The binder covered a patch of a BACK domain-containing protein from Eubacteriales where strands carrying aromatic, aliphatic and charged side chains meet neighbouring loops and a short helical turn. It was a 64-residue minibinder, and it lay against this surface with its third and fourth helices. All structures and effects on binding described here are computed estimates, not measurements.

Target sequence: MSLMDLKCQESIYITEECCYNDNDAERLLLGKDYHRRYLVYLFFDLPPYAYIRSLKEARIILFKLPQVKQNDINLKKQCVRYSVGALLNFFSIYSCNCSPTFIDSNQIVTFQDEYCCSYTEIDITHIVKTWIEEKIENKGVLLYGNENAPLIIYASNRYKIQGMQPRLRLIYEDQCVCKPLSSVPCTIIVK

Starting binder sequence: GLFEELKKLVENWDEEKIREFLRRVKREYGKEAVDQLFDEVDKSDIPDDKKSKLFIVMYDIMQE

Each design added one mutation to the current lead, initially the starting binder, and was compared with that lead.

## Design 1: Val10Ala

The predicted binding outlook for Val10Ala was positive. Binder position 10 lay in helix 1, and neither valine nor the smaller alanine kept a steady contact with the target. Elsewhere, binder Asp42 gained a hydrogen bond to target Tyr159. Any benefit was presumably indirect, perhaps through how the helices settled together. This design became the current lead, and Ala10 was carried forward.

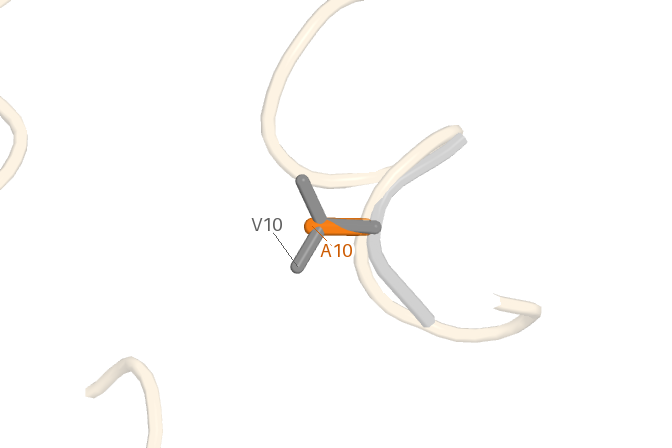
Val10Ala, with no target residue near enough to draw; close-ups show the old side chain in gray, the new one in orange and target residues in blue. Dashes in these pictures mark polar contacts in a single prediction; only those that persist from model to model count as bonds in the text.

## Design 2: Phe38Val

Introduced into this binder, Phe38Val was a major setback for predicted binding. In helix 3, the phenylalanine had rested against target Phe63, Ser118 and Tyr119. With valine, the binder could not be placed reliably. The short branched side chain probably could not fill the space beside the target's aromatic rings.

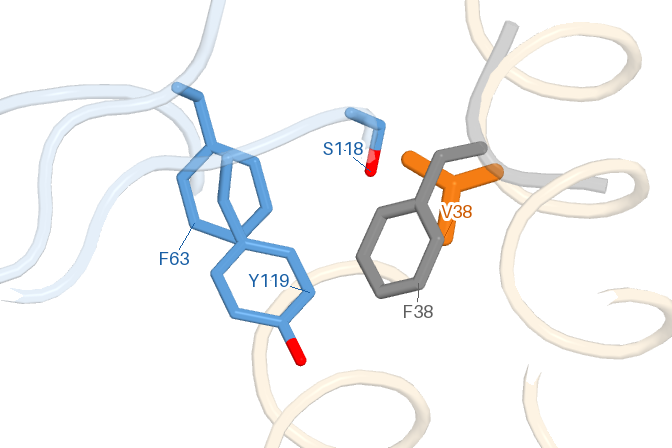
Phe38Val with target Phe63, Ser118 and Tyr119.

## Design 3: Asp35Glu

With Asp35Glu, the target was expected to be held much more weakly. Asp35, in helix 3, had touched target Cys117 and Ser118 and hydrogen-bonded to the serine through both backbone and side chain. Glutamate kept its side-chain bonds and the Cys117 contact, but lost the backbone bond and the packing against Ser118. Binder Asp42 also let go of target Tyr159, and binder Phe55 of target Gly163. The extra methylene may have pushed the helix away from the loop.

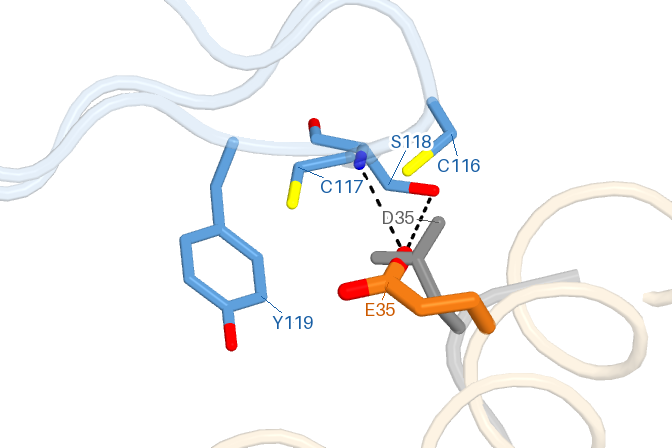
Asp35Glu with target Cys116, Cys117, Ser118 and Tyr119.

## Design 4: Phe38Tyr

Variant Phe38Tyr was predicted to be strongly affinity-lowering. It added only a hydroxyl to the binder ring that met target Phe63, Ser118 and Tyr119, yet no dependable complex emerged. The site may have lacked either room or a hydrogen-bond partner for that group. Together with the valine result, this suggested a close fit around phenylalanine.

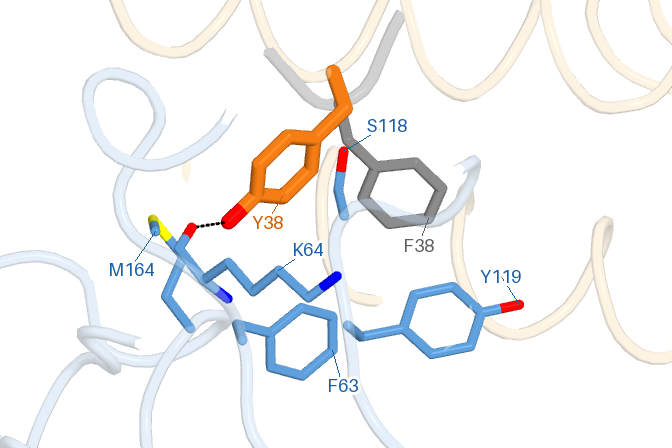
Phe38Tyr with target Phe63, Lys64, Ser118, Tyr119 and Met164.

## Design 5: Gln63His

In the current lead, Gln63His produced a large loss in computed binding. Gln63, at the end of the binder's helix 4, had hydrogen-bonded to target Arg59. Histidine bonded to target Tyr119 and Glu121 instead, and binder Tyr59 lost its own bond to Arg59. The rigid ring seemed to rearrange this polar network, with the new bonds failing to make up for the old.

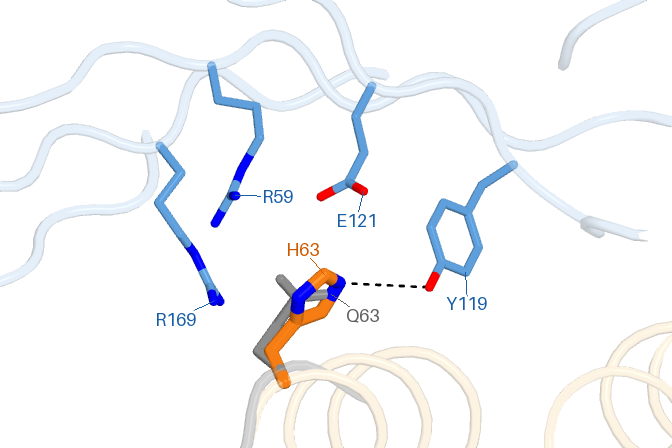
Gln63His with target Arg59, Tyr119, Glu121 and Arg169.

## Design 6: Asp35Val

Binding-wise, the Asp35Val variant was modelled as severely impaired. The binder's aspartate had gripped the target loop at Cys117 and Ser118, whereas the valine design found no convincing position on the target. Valine's side chain cannot form hydrogen bonds, so this loop probably needed a polar partner as well as a short one.

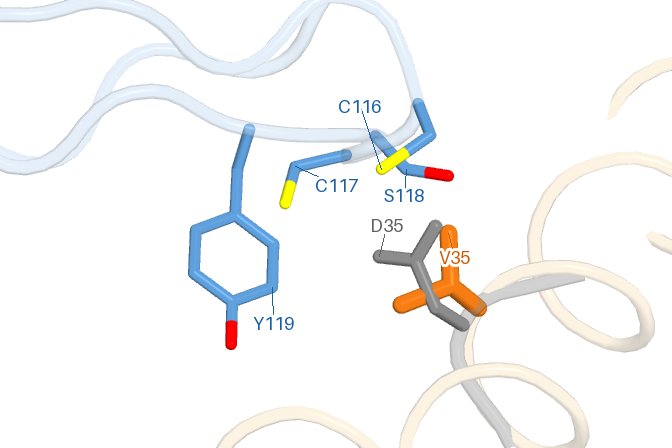
Asp35Val laid onto the earlier design's pose, with target Cys116, Cys117, Ser118 and Tyr119.

## Design 7: Gln63Trp

The computed outlook for Gln63Trp was strongly negative. A bulky indole replaced the binder amide that had bonded to target Arg59, and the binder's placement became uncertain. As with histidine, a stiff ring may have been hard to accommodate among the polar side chains at this edge of the site.

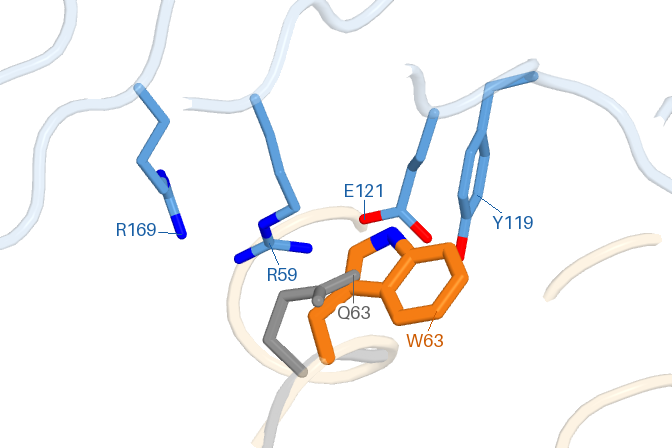
Gln63Trp laid onto the earlier design's pose, with target Arg59, Tyr119, Glu121 and Arg169.

## Design 8: Ile56Lys

Ile56Lys set predicted binding back sharply. The isoleucine, in helix 4, had lain against target Gly163, where the absence of a side chain lets a nonpolar group approach the backbone. Lysine gave no trustworthy bound structure. It probably covered that spot poorly and brought positive charge toward target Arg167.

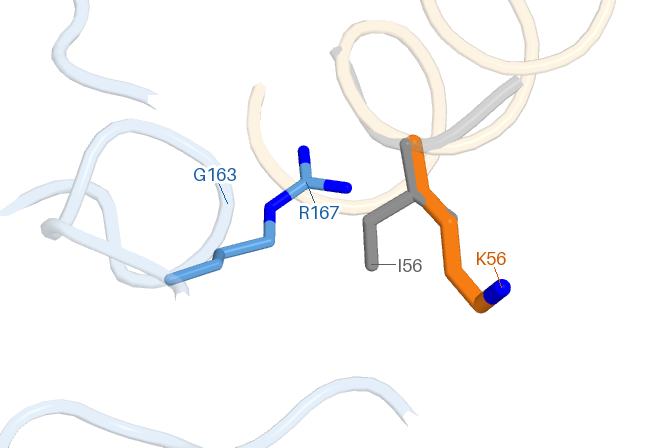
Ile56Lys laid onto the earlier design's pose, with target Gly163 and Arg167.

## Design 9: Phe55Glu

Had Phe55Glu been adopted, the expected hold on the target would have been far weaker. Phe55, in the binder's helix 4, had been seated against target Phe63, Gly163 and Met164. The glutamate design did not settle into a clear binding mode. Burying a carboxylate against this largely nonpolar surface was probably too costly.

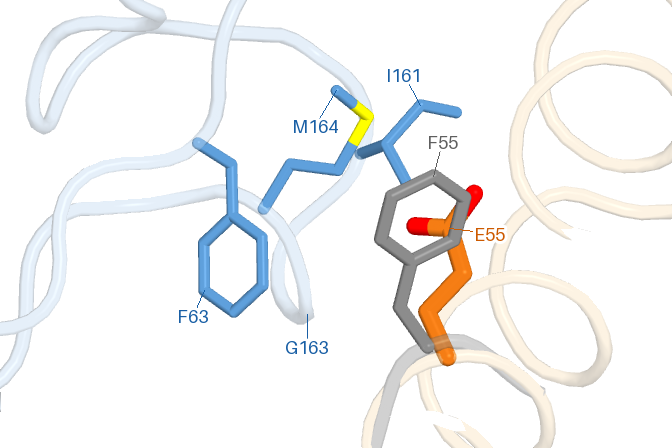
Phe55Glu with target Phe63, Ile161, Gly163 and Met164.

## Design 10: Tyr59Asp

Variant Tyr59Asp was computed to lower affinity greatly. Binder Tyr59, in helix 4, had hydrogen-bonded to target Arg59 and Glu121 while packing against Ile61, Phe63, Tyr119, Glu121 and Arg169. Aspartate left the complex without a reliable arrangement. Although its charge might suit the target's arginines, it was probably too short and too polar to replace the ring.

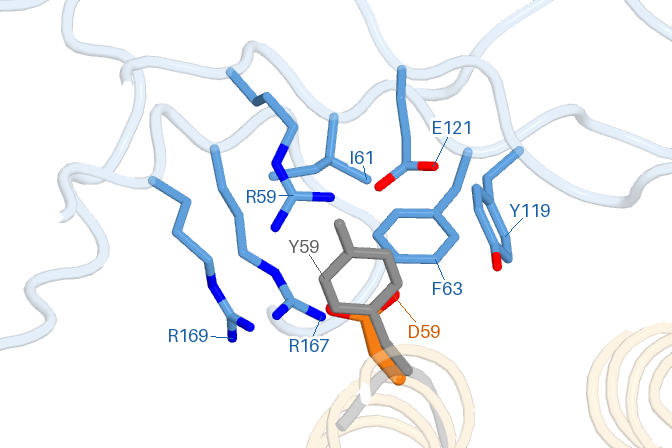
Tyr59Asp laid onto the earlier design's pose, with target Arg59, Ile61, Phe63, Tyr119, Glu121, Arg167 and Arg169.

## Design 11: Tyr59Phe

Introduced into the current lead, Tyr59Phe produced a steep drop in predicted binding. The ring still met target Ile61, Phe63, Tyr119 and Arg169, and now Arg167, but the bonds to Arg59 and Glu121 disappeared with the hydroxyl. Binder Asp35 and Asp42 lost contacts, and binder Asp60 came near the like charge of target Asp5. New contacts from binder Ser52 to target Gln162 and binder Gln63 to target Glu121 did not compensate. The hydroxyl appeared to matter in its own right.

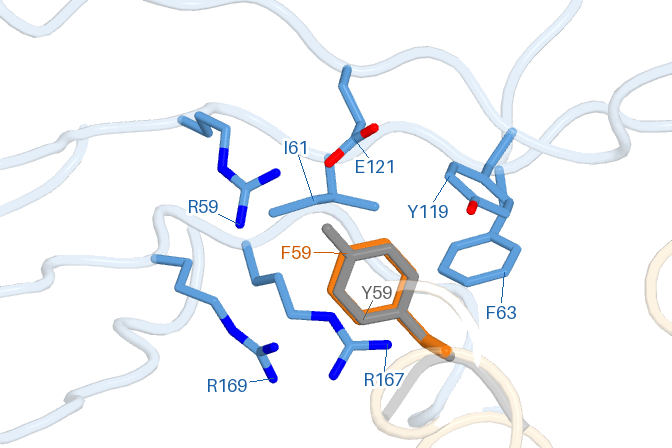
Tyr59Phe with target Arg59, Ile61, Phe63, Tyr119, Glu121, Arg167 and Arg169.

## Design 12: Lys51Asn

In modelled binding, the Lys51Asn variant was badly impaired. Both side chains, from helix 4, touched target Ile161, and binder Ser52 even added a contact with target Gln162. The contacts did not explain the loss. Lysine's long aliphatic stem may have covered the isoleucine better, or asparagine may have suited the helix less well.

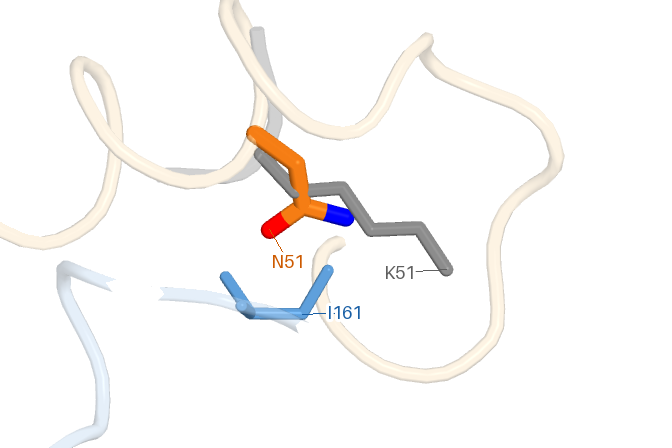
Lys51Asn with target Ile161.

## Design 13: Gln63Lys

The predicted outlook for Gln63Lys was neutral. Lysine gave up the hydrogen bond to target Arg59 and sat near that residue's positive charge, but it lay against target Glu121 and formed a salt bridge with it. Binder Asp42 lost its bond to target Tyr159. The gains and losses apparently cancelled, and the current lead kept Gln63.

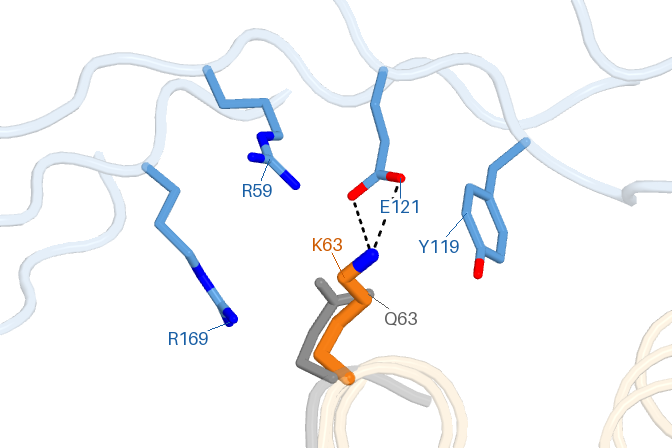
Gln63Lys with target Arg59, Tyr119, Glu121 and Arg169.

## Design 14: Asp60Glu

For this binder, Asp60Glu was a large setback in computed binding. Asp60, in helix 4, had formed a salt bridge with target Arg169. Glutamate carried the same charge but made no lasting target contact, and a new bond from binder Gln63 to target Tyr119 did not offset this. The salt bridge seemed to depend on side-chain length.

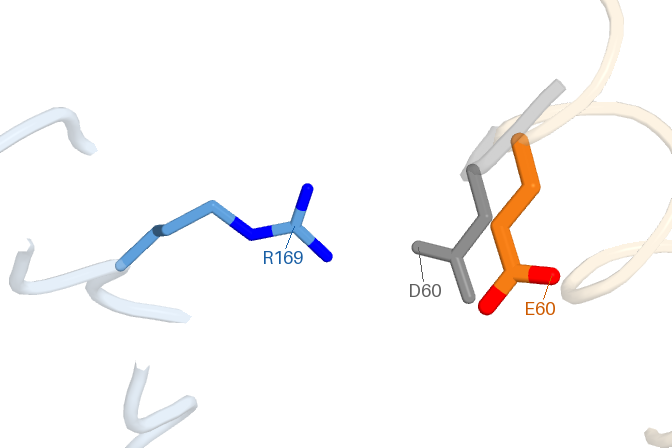
Asp60Glu with target Arg169.

## Design 15: Ser52Tyr

With Ser52Tyr in place, a much looser hold on the target was predicted. The serine, in helix 4, had hydrogen-bonded to the backbone of target Gly163. With tyrosine, no credible docking was obtained. The binder ran close to the target backbone here, probably too close for a large ring.

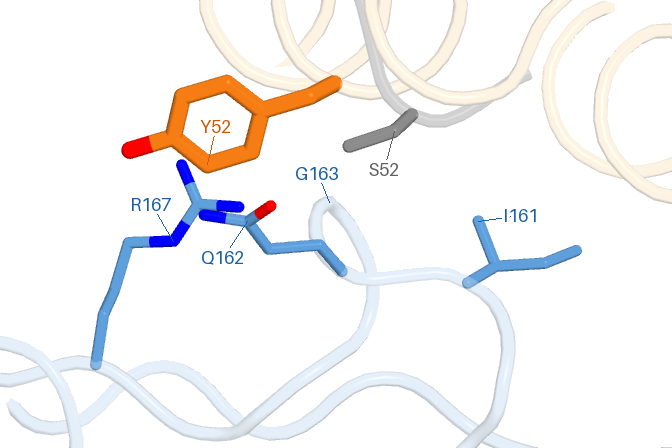
Ser52Tyr with target Ile161, Gln162, Gly163 and Arg167.

## Design 16: Gln63Asn

Variant Gln63Asn was predicted to be affinity-lowering. The shorter amide still bonded to target Arg59, but binder Asp42 lost target Tyr159, binder Asp48 lost target Ile161, and binder Asp60 approached the negative charge of target Asp5. Keeping the bond with a shorter reach may have shifted the binder at the expense of other contacts.

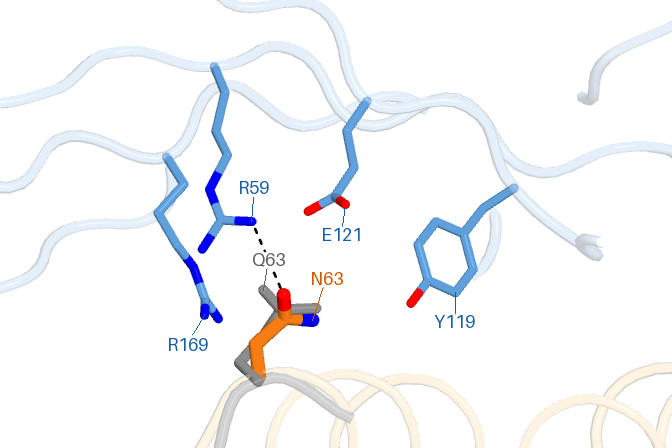
Gln63Asn with target Arg59, Tyr119, Glu121 and Arg169.

## Design 17: Phe55Leu

Placed in the current lead, Phe55Leu caused a heavy loss in predicted binding. Leucine kept the nonpolar character of the binder ring that had met target Phe63, Gly163 and Met164, but the binder's position could no longer be resolved with confidence. Hydrophobicity alone was apparently not enough, and leucine's shape may have fitted poorly.

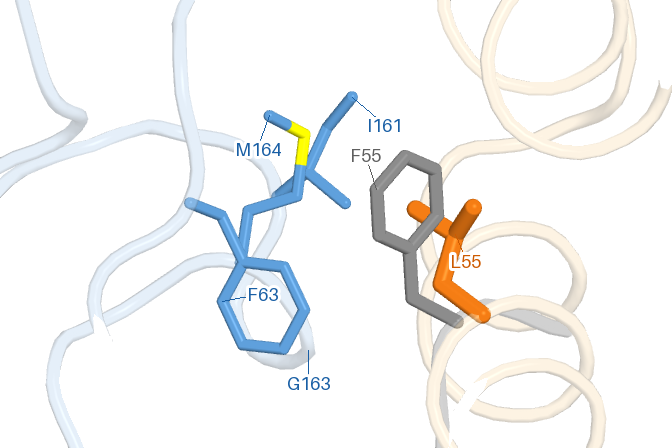
Phe55Leu with target Phe63, Ile161, Gly163 and Met164.

## Design 18: Phe55Thr

Binding-wise, the Phe55Thr variant was predicted to be improved. Though much smaller than phenylalanine, threonine still touched target Phe63, Gly163 and Met164. Binder Ser52 gained a contact with target Gln162, while binder Asp48 lost one with target Ile161. A compact, uncharged side chain branching close to the backbone may have let helix 4 sit more snugly, although the contacts did not show why threonine succeeded where leucine failed. This design became the current lead.

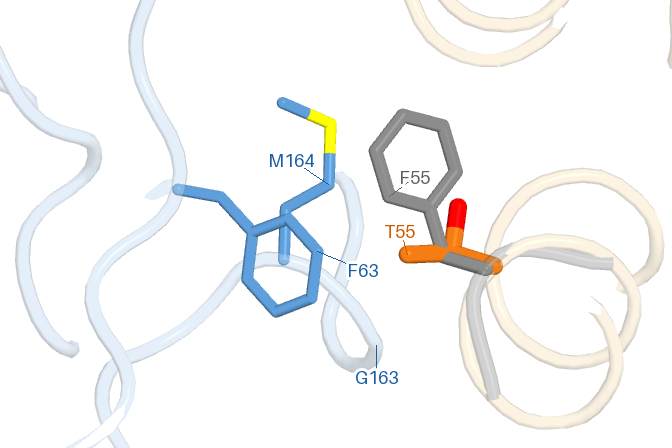
Phe55Thr with target Phe63, Gly163 and Met164.

## What the target favored

The best design carried Val10Ala+Phe55Thr. Its interface was modelled with confidence, and its predicted binding was far better than the starting binder's.

Final binder sequence: GLFEELKKLAENWDEEKIREFLRRVKREYGKEAVDQLFDEVDKSDIPDDKKSKLTIVMYDIMQE

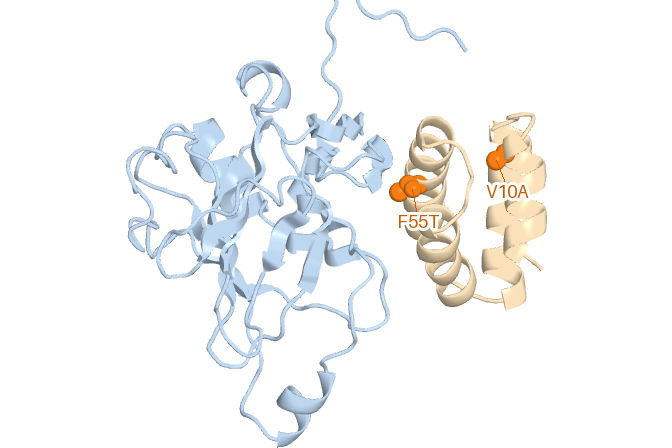
The final complex, with the target in pale blue, the binder in pale orange and the side chains that differ from the start as orange spheres.

On helix 3, the predictions favored a short, hydrogen-bonding Asp35 at target Ser118 and an unsubstituted Phe38 ring against target Phe63 and Tyr119. Binder Asp42, Lys43 and, on helix 4, Met62 also met target Tyr159 and Met164, Pro66, and Tyr119 respectively, but were never varied.

On helix 4, they favored Tyr59, with its ring on the target's strands and its hydroxyl at target Arg59 and Glu121, and Asp60 paired with target Arg169. Along the target stretch from Ile161 to Met164, the preferred binder residues were a long Lys51, a small polar Ser52, a compact Thr55 and a nonpolar Ile56. Binder position 63 did best with a long, flexible polar side chain, either glutamine or lysine. Away from the interface, alanine was preferred to valine at binder position 10.

The predictions argued against charge at binder positions 55 and 56, rings at 52 and 63, and longer acids at 35 and 60. They also warned against assuming that similar residues were interchangeable: adding a hydroxyl at 38, removing one at 59 and putting leucine at 55 each cost a great deal of predicted binding.